# Editing a nanobody against a Macrococcus head-tail adaptor protein

The target is the head-tail adaptor protein from Macrococcus.

Target sequence: MFESFYVHNVQIERTTKTTDTTKYPPVTTTNVSLTSLQAFMDTPATSEAVQYHQRNIKLTRFLYYPYGAADIRKTDIILFEGERYEVTGKPENQGGQNQVMRLPLNQL

Starting nanobody, numbered sequentially along the chain: EVQLVESGGGLVQPGGSLTLSCAASGFTVSGYFMAWYRQAPGKKRELVAGIIIGGRTRYDDSVKGRFTISRDNAKNSVYLQMNSLRAEDTAVYYCARFQFGPGGLTPDVWGQGTLVTVSS

Structure prediction before any mutation:
Amino acid sequence: MFESFYVHNVQIERTTKTTDTTKYPPVTTTNVSLTSLQAFMDTPATSEAVQYHQRNIKLTRFLYYPYGAADIRKTDIILFEGERYEVTGKPENQGGQNQVMRLPLNQL
Amino acid sequence: EVQLVESGGGLVQPGGSLTLSCAASGFTVSGYFMAWYRQAPGKKRELVAGIIIGGRTRYDDSVKGRFTISRDNAKNSVYLQMNSLRAEDTAVYYCARFQFGPGGLTPDVWGQGTLVTVSS
């Protein structure tokens, strides 16, 4: 029985590199962080998929999440059900109401 | 004030059609996931149809092919077109707005409901 929209648990994988130039030779470190986010993963409507394709922008999913719940950056990777997704556009404030954000994603 | 007001319920014969309307105020329907629920006497309130922000729709299996949810952003309203009505569709129908909260994406605003009776 259909009772509600299913909420997904996704992870945001962020890779950062820092270089300590106070040392010789300079030292670079790579850090990977994971942050959990409850969100809704959806498939784009056909018309939107066509529009993105015409603009040569890859799109396989939209991620919907609460406004202010995450600061997702273009270089972040979204992890969901064993699959990896790259961010392919800016987060969009749905209806301009500071309630729900939408993020275009492409499965890697 | 955030408010949802349903209308269009009534008495209809099996096989007939009705259109339910849900007028929203205090917020813009295009910015939220919206849905229709129904509750028959003695039963749990159950989700019938939903429309997400991007316009994609989902339906309970018992109403697929018979019911259509739609949205008119200019009128700030959500509709449920009900065709080929059956006795088991008899219920109070509620419009709901969804919000992210501690329990995930769940209804946070309900209308008062509109009664649909399908009877000979």

Structures and outcomes are computed rather than measured, so every statement about binding is a prediction from a modelled interface.

## Trial 1: Tyr32 to Ser, Arg58 to Met, Phe98 to Ile, Phe100 to Trp

Together, these binder edits are predicted to improve binding greatly, and all are carried forward. In CDR3, Phe100 lies against target Ala39, Tyr65, Pro66 and Val100. The larger Trp keeps the first three and reaches target Val7, Gln38 and Phe40, plausibly burying more surface. In CDR1, Ser32 trades the tyrosine's packing on target Gln99 for a hydrogen bond to target Gln97, which the backbone of binder Gly31 now also engages.

Met58 in CDR2 covers target Phe2 and Phe5 as Arg does, but without a charge, while Ile98 keeps target Phe5 and leaves Ser4. Binder Leu105 loses its backbone hydrogen bond to that serine. No single edit can be credited with the gain.

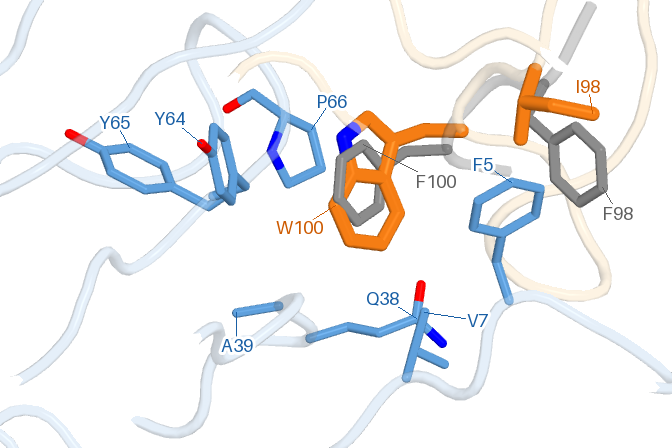
Phe100 to Trp and Phe98 to Ile (old side chains gray, new orange) beside target Phe5, Ala39, Tyr65 and Pro66 (blue). Here and below, any dashes link polar atoms that lie close in one sampled model; some don't hold up in repeat predictions, and the text doesn't count them.

## Trial 2: Gly31 to Asn, Phe33 to Asn, Ile52 to Leu, Arg56 to Phe

In silico, this variant underperforms the best design so far by a wide margin, and it cannot be placed reliably on the target. Before the edits, binder Phe33 and Ile52 both rest against target Phe5, Phe40 and Tyr64, and binder Arg56 forms a salt bridge with target Asp42. Losing aromatic packing and charge pairing together may explain the result.

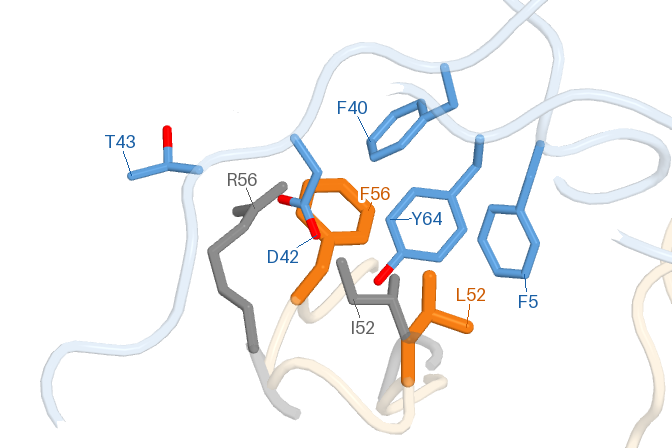
Ile52 to Leu and Arg56 to Phe near target Phe40, Asp42 and Tyr64.

## Trial 3: Phe33 to Tyr, Gly50 to Phe, Ile52 to Thr, Ile53 to Ser

These CDR1 and CDR2 edits are expected to reduce affinity and are not kept. Tyr33 gives up the aromatic contacts of Phe33 and, like Thr52, hydrogen bonds to target Asp42. Phe50 adds packing against target Phe2, Phe5 and Phe40, but Ser53 loses the isoleucine's hold on target Tyr64, Gln94 and Val100. The binder shifts, and its CDR1 hydrogen bonds to target Gln97 disappear. The new contacts apparently do not repay these losses.

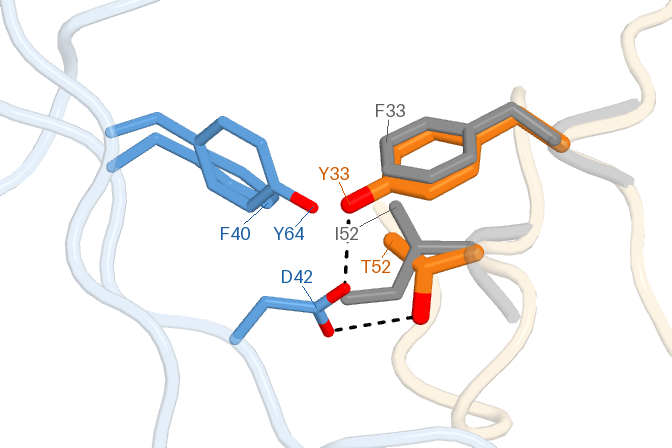
Ile52 to Thr and Phe33 to Tyr near target Phe40, Asp42 and Tyr64, with the old binder laid onto the new pose.

## Trial 4: Gly31 to Gln, Ala35 to Asn, Tyr59 to Trp, Leu105 to Ile

This set is predicted to be strongly deleterious, and its binding mode is uncertain. In the best design so far, binder Ala35 touches target Phe5, and binder Leu105 covers target Phe5, Val7 and Phe40. A polar amide and a differently branched side chain may fit this hydrophobic patch poorly.

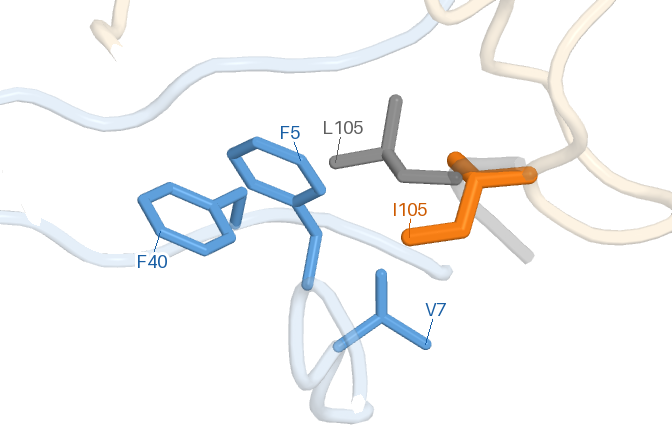
Leu105 to Ile, laid onto the earlier pose, beside target Phe5, Val7 and Phe40.

## Trial 5: Gly31 to Asn, Phe33 to Leu, Ile52 to Leu, Met58 to Gln

Predicted binding is severely impaired, and no dependable complex emerges. The original binder residues at 33, 52 and 58 all meet target Phe5. The leucines preserve hydrophobicity but change shape, and Gln adds polarity. Either could disturb that packing, although Asn31 may also contribute.

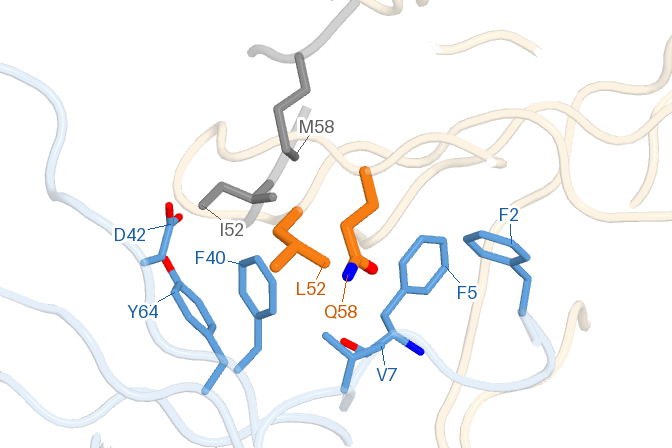
Ile52 to Leu and Met58 to Gln near target Phe2, Phe5 and Phe40.

## Trial 6: Ile52 to Leu, Arg56 to Gly, Ile98 to Phe, Trp100 to Phe

A large reduction in affinity is expected, with the variant's position left unresolved. Two CDR3 positions revert to their starting residues, giving up the broad tryptophan ring, while Gly56 removes the salt bridge to target Asp42. These effects cannot be separated from each other or from that of Leu52.

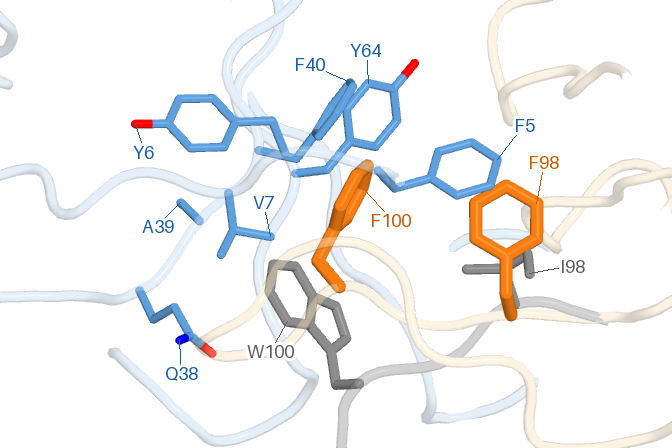
Trp100 to Phe and Ile98 to Phe, laid onto the earlier pose, near target Phe5, Gln38 and Ala39.

## Trial 7: Ile98 to Val

Valine at this CDR3 position outperforms isoleucine in silico and is carried forward in the best design so far. It is one carbon smaller but still packs against target Phe5. Elsewhere, binder Tyr37, Arg56 and Gln99 gain hydrogen bonds to the backbone of target Glu3, Thr43 and Gln99, respectively. Some packing is lost, including binder Met58 on target Phe2 and binder Leu105 on target Phe40. The smaller side chain may let the surfaces settle into better hydrogen bonding geometry.

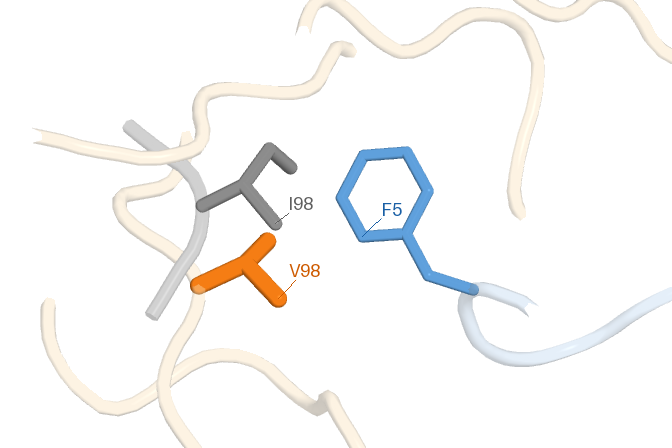
Ile98 to Val beside target Phe5.

## Trial 8: Gly31 to Tyr

This CDR1 edit is predicted to impair binding, so Gly stays. The tyrosine lies against target Gln94 and Gly95, but the glycine's backbone hydrogen bond to target Gln97 is gone, as is the one from binder Ser32. Binder Tyr37 also loses its bond to target Glu3, and binder Ile53 its contact with target Gln94. The added packing seems worth less than what it displaces.

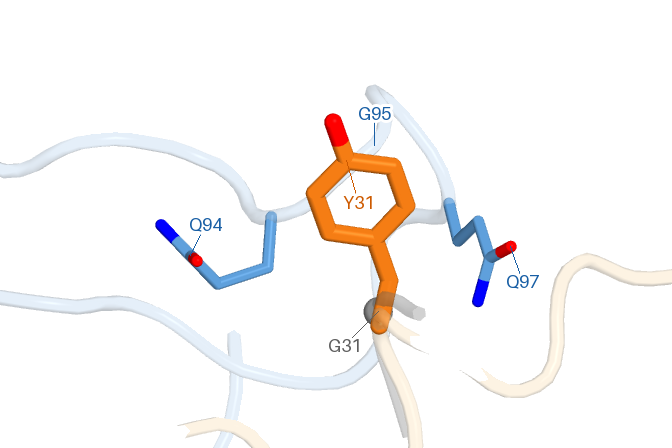
Gly31 to Tyr beside target Gln94, Gly95 and Gln97.

## Trial 9: Arg56 to Leu

On its own, this CDR2 edit is predicted to be highly deleterious and leaves no trustworthy model of the complex. Arg56 pairs with target Asp42 and hydrogen bonds to the backbone of target Thr43. A leucine side chain can do neither, which suggests that these polar contacts anchor the loop.

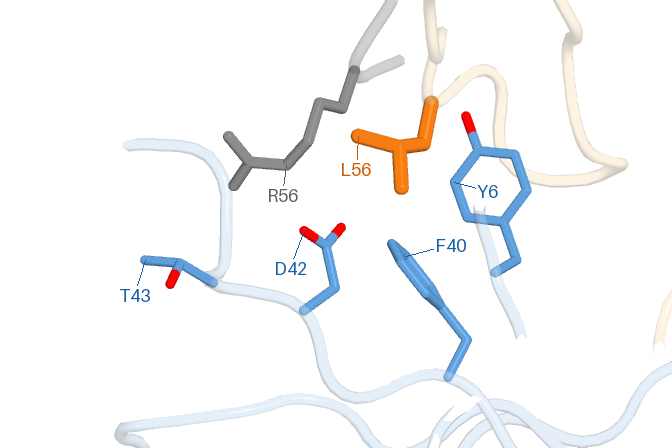
Arg56 to Leu near target Asp42 and Thr43.

## Trial 10: Gly104 to Asp

The Asp variant underperforms badly in silico and finds no convincing placement. Gly104 in CDR3 only grazes target Val7 and Gln38, so lost contacts do not explain the result. The loop may need glycine's backbone freedom, or may lack room for a charged side chain.

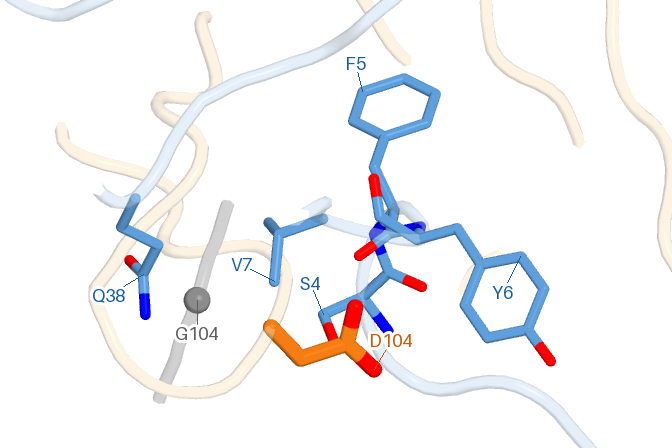
Gly104 to Asp, laid onto the earlier pose, near target Val7 and Gln38.

## Trial 11: Met58 to Gly

Removing this CDR2 side chain is expected to reduce affinity sharply, and the resulting arrangement is uncertain. In the best design so far, Met58 lies against target Phe5 and Phe40. Its flexible, nonpolar chain suits those rings, whereas glycine probably leaves them less covered and may loosen the binder's backbone.

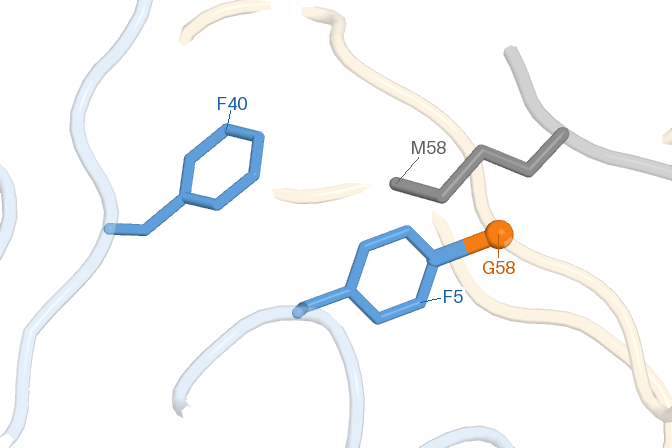
Met58 to Gly beside target Phe5 and Phe40.

## Trial 12: Met34 to Tyr, Gly50 to Met, Arg56 to Leu, Trp100 to Asp

These edits are predicted to impair binding greatly, with no reliable structure to inspect. Binder Trp100 now spans target Gln38, Ala39, Tyr64, Tyr65, Pro66 and Val100, a surface that a small, charged Asp is unlikely to cover. However, Arg56 to Leu is damaging by itself, so the cost of the other edits is unknown.

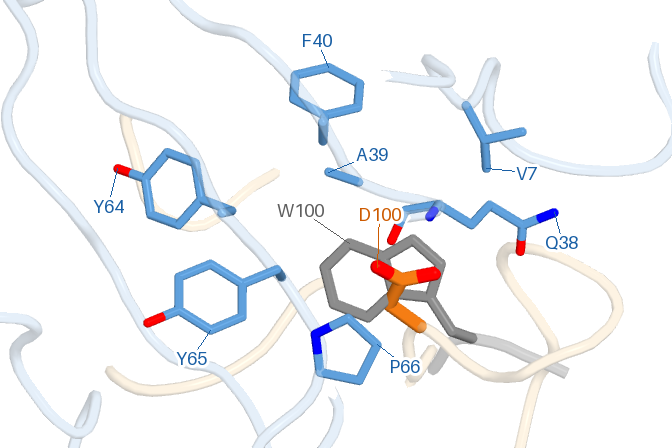
Trp100 to Asp, laid onto the earlier pose, near target Ala39, Tyr64, Tyr65 and Pro66.

## Trial 13: Phe27 to Tyr, Gly31 to Val, Val98 to Phe, Gly103 to Glu

The combination greatly underperforms in silico and lacks a well-defined pose. Every edit adds bulk. Val31 may disturb the backbone bond to target Gln97, and Phe98 may crowd target Phe5, although the starting design accommodates that ring. Binder Phe27 and Gly103 have little direct contact to lose.

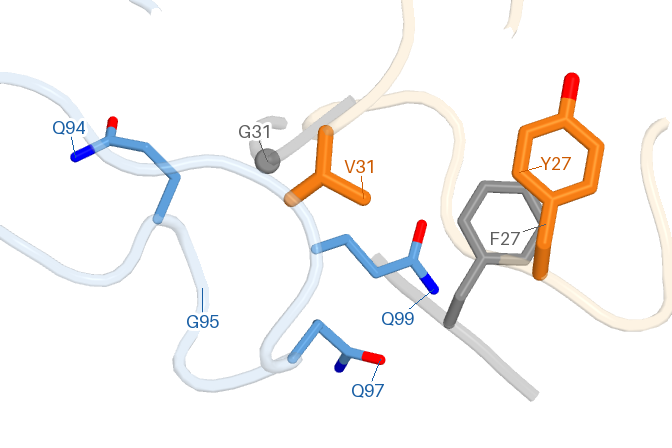
Gly31 to Val and Phe27 to Tyr near target Gln94, Gly95 and Gln97.

## Trial 14: Gly31 to Glu, Ile53 to Thr, Tyr59 to Phe, Leu105 to Arg

Affinity is expected to fall steeply, and the new contacts cannot be established. Binder Leu105 packs against target Phe5 and Val7 and shares a backbone hydrogen bond with that Phe5. Arg would bring a charge to this nonpolar site, while Thr53 would offer less hydrophobic surface to target Tyr64 and Val100. Either could contribute, as could Glu31.

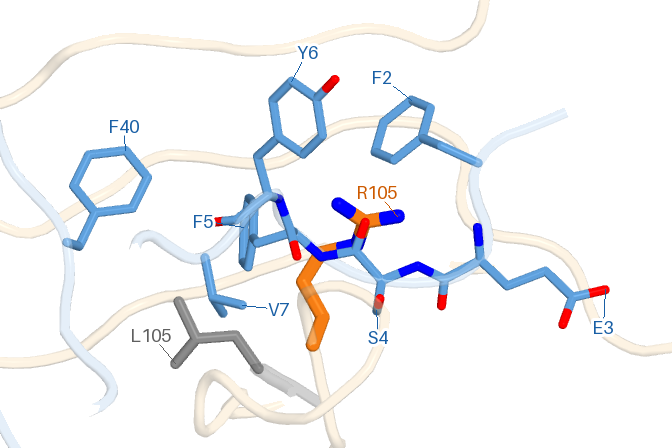
Leu105 to Arg, laid onto the earlier pose, near target Phe5, Val7 and Phe40.

## Trial 15: Arg56 to Tyr

Tyrosine here is predicted to be very deleterious and yields no credible pose. It can donate a hydrogen bond, but cannot replace the arginine's salt bridge with target Asp42. Together with the leucine result, this points to a need for arginine's charge and reach.

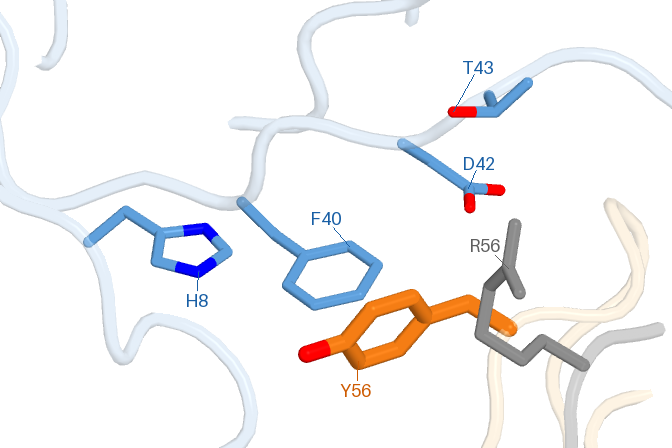
Arg56 to Tyr near target His8, Asp42 and Thr43.

## Trial 16: Ala35 to Trp

Enlarging this CDR1 residue heavily impairs predicted binding, and the binder's orientation becomes uncertain. The methyl group of Ala35 already reaches target Phe5, so there is probably no space for an indole ring.

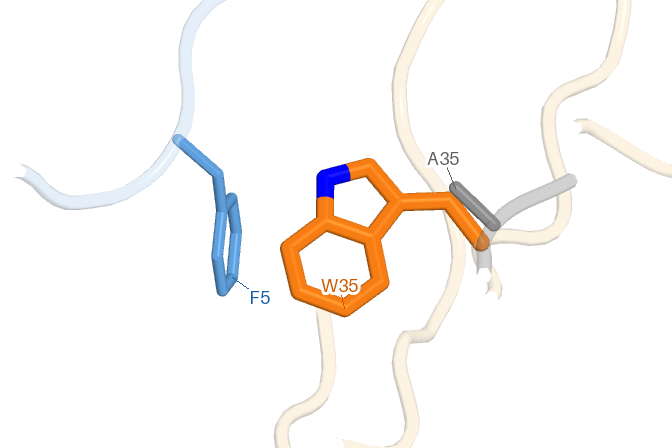
Ala35 to Trp beside target Phe5.

## Trial 17: Arg56 to Phe, Gln99 to Arg, Trp100 to Pro, Asp108 to Pro

This variant is expected to have much lower affinity, and no clear binding mode appears. It removes both the salt bridge to target Asp42 and the tryptophan's broad packing, and replaces the binder glutamine that hydrogen bonds to target Gln99. The prolines, which restrict the backbone, may also reshape CDR3.

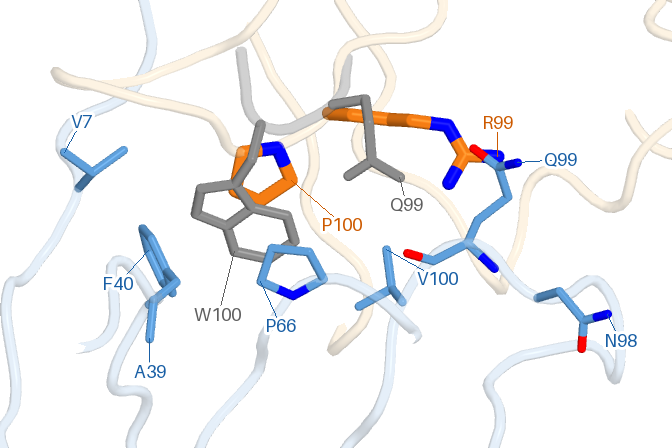
Trp100 to Pro and Gln99 to Arg, laid onto the earlier pose, near target Ala39, Pro66 and Gln99.

## Trial 18: Gly31 to Val, Ser32 to Ala, Gly54 to Phe, Tyr59 to Asn

In silico, these edits cause severe underperformance and leave the pose in doubt. Ala32 lacks the hydroxyl with which Ser can engage target Gln97. Binder Gly31 and Gly54 bond through their backbones to target Gln97 and Tyr64, respectively, and bulky replacements may distort that geometry.

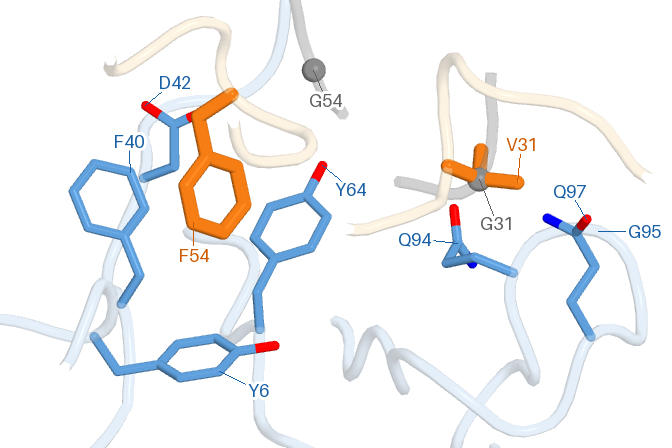
Gly31 to Val and Gly54 to Phe near target Tyr64, Gln94 and Gln97.

## Trial 19: Gly31 to Asn, Ile53 to Thr, Arg56 to Gly, Leu105 to Glu

The prediction is strongly deleterious, again without a dependable complex. Gly56 cannot pair with target Asp42, Thr53 shortens a hydrophobic side chain, and Glu105 would put a carboxylate beside target Phe5 and Val7. The loss probably has several causes.

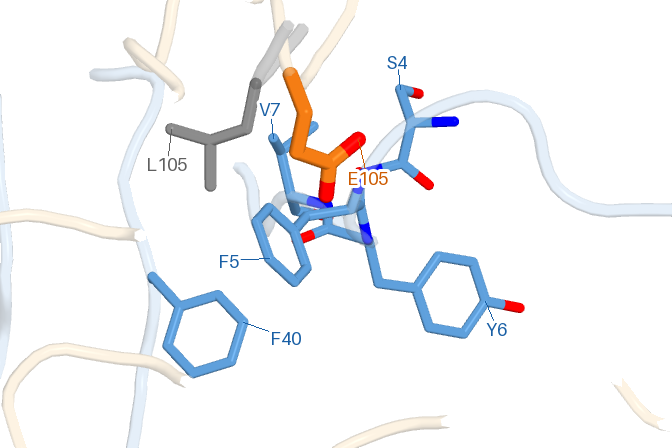
Leu105 to Glu, laid onto the earlier pose, near target Phe5 and Val7.

## What the target wants from a binder

The best design overall comes from trial 7 and differs from the start by Tyr32 to Ser, Arg58 to Met, Phe98 to Val and Phe100 to Trp. It far outperforms the start in silico, although its interface is modelled with only moderate confidence.

Final sequence: EVQLVESGGGLVQPGGSLTLSCAASGFTVSGSFMAWYRQAPGKKRELVAGIIIGGRTMYDDSVKGRFTISRDNAKNSVYLQMNSLRAEDTAVYYCARVQWGPGGLTPDVWGQGTLVTVSS

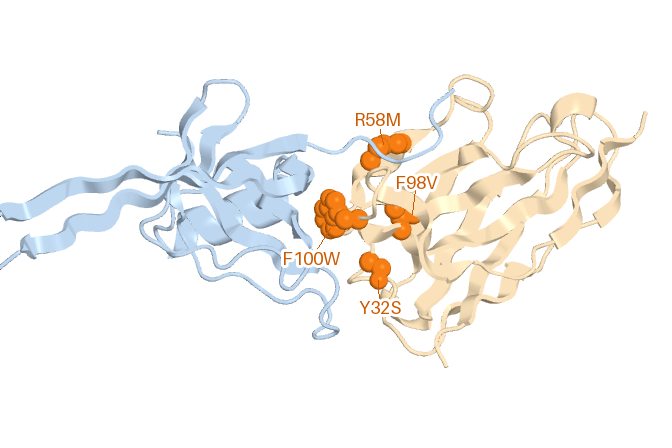
The final complex, with the target pale blue, the binder pale orange and side chains that differ from the start as orange spheres.

The predictions favor a closely fitted hydrophobic surface over target Phe5 and Phe40, supplied by binder Phe33, Ala35, Ile52, Met58, Val98 and Leu105. Size matters here: single edits favor Ala over Trp at 35, Val over Ile at 98 and Met over Gly at 58. Binder Ile53 and Trp100 extend the packing to target Tyr64 and Val100, though neither position is tested alone.

Around this core, the predictions favor binder Arg56 opposite target Asp42, and a CDR1 whose Thr28, Gly31 and Ser32 hydrogen bond to target Gln97. They disfavor uncharged replacements at binder position 56, bulk at 31 and Asp in place of Gly104. Less certainly, because the evidence comes from combined edits, they also disfavor polar or charged side chains at 33, 53, 100 and 105.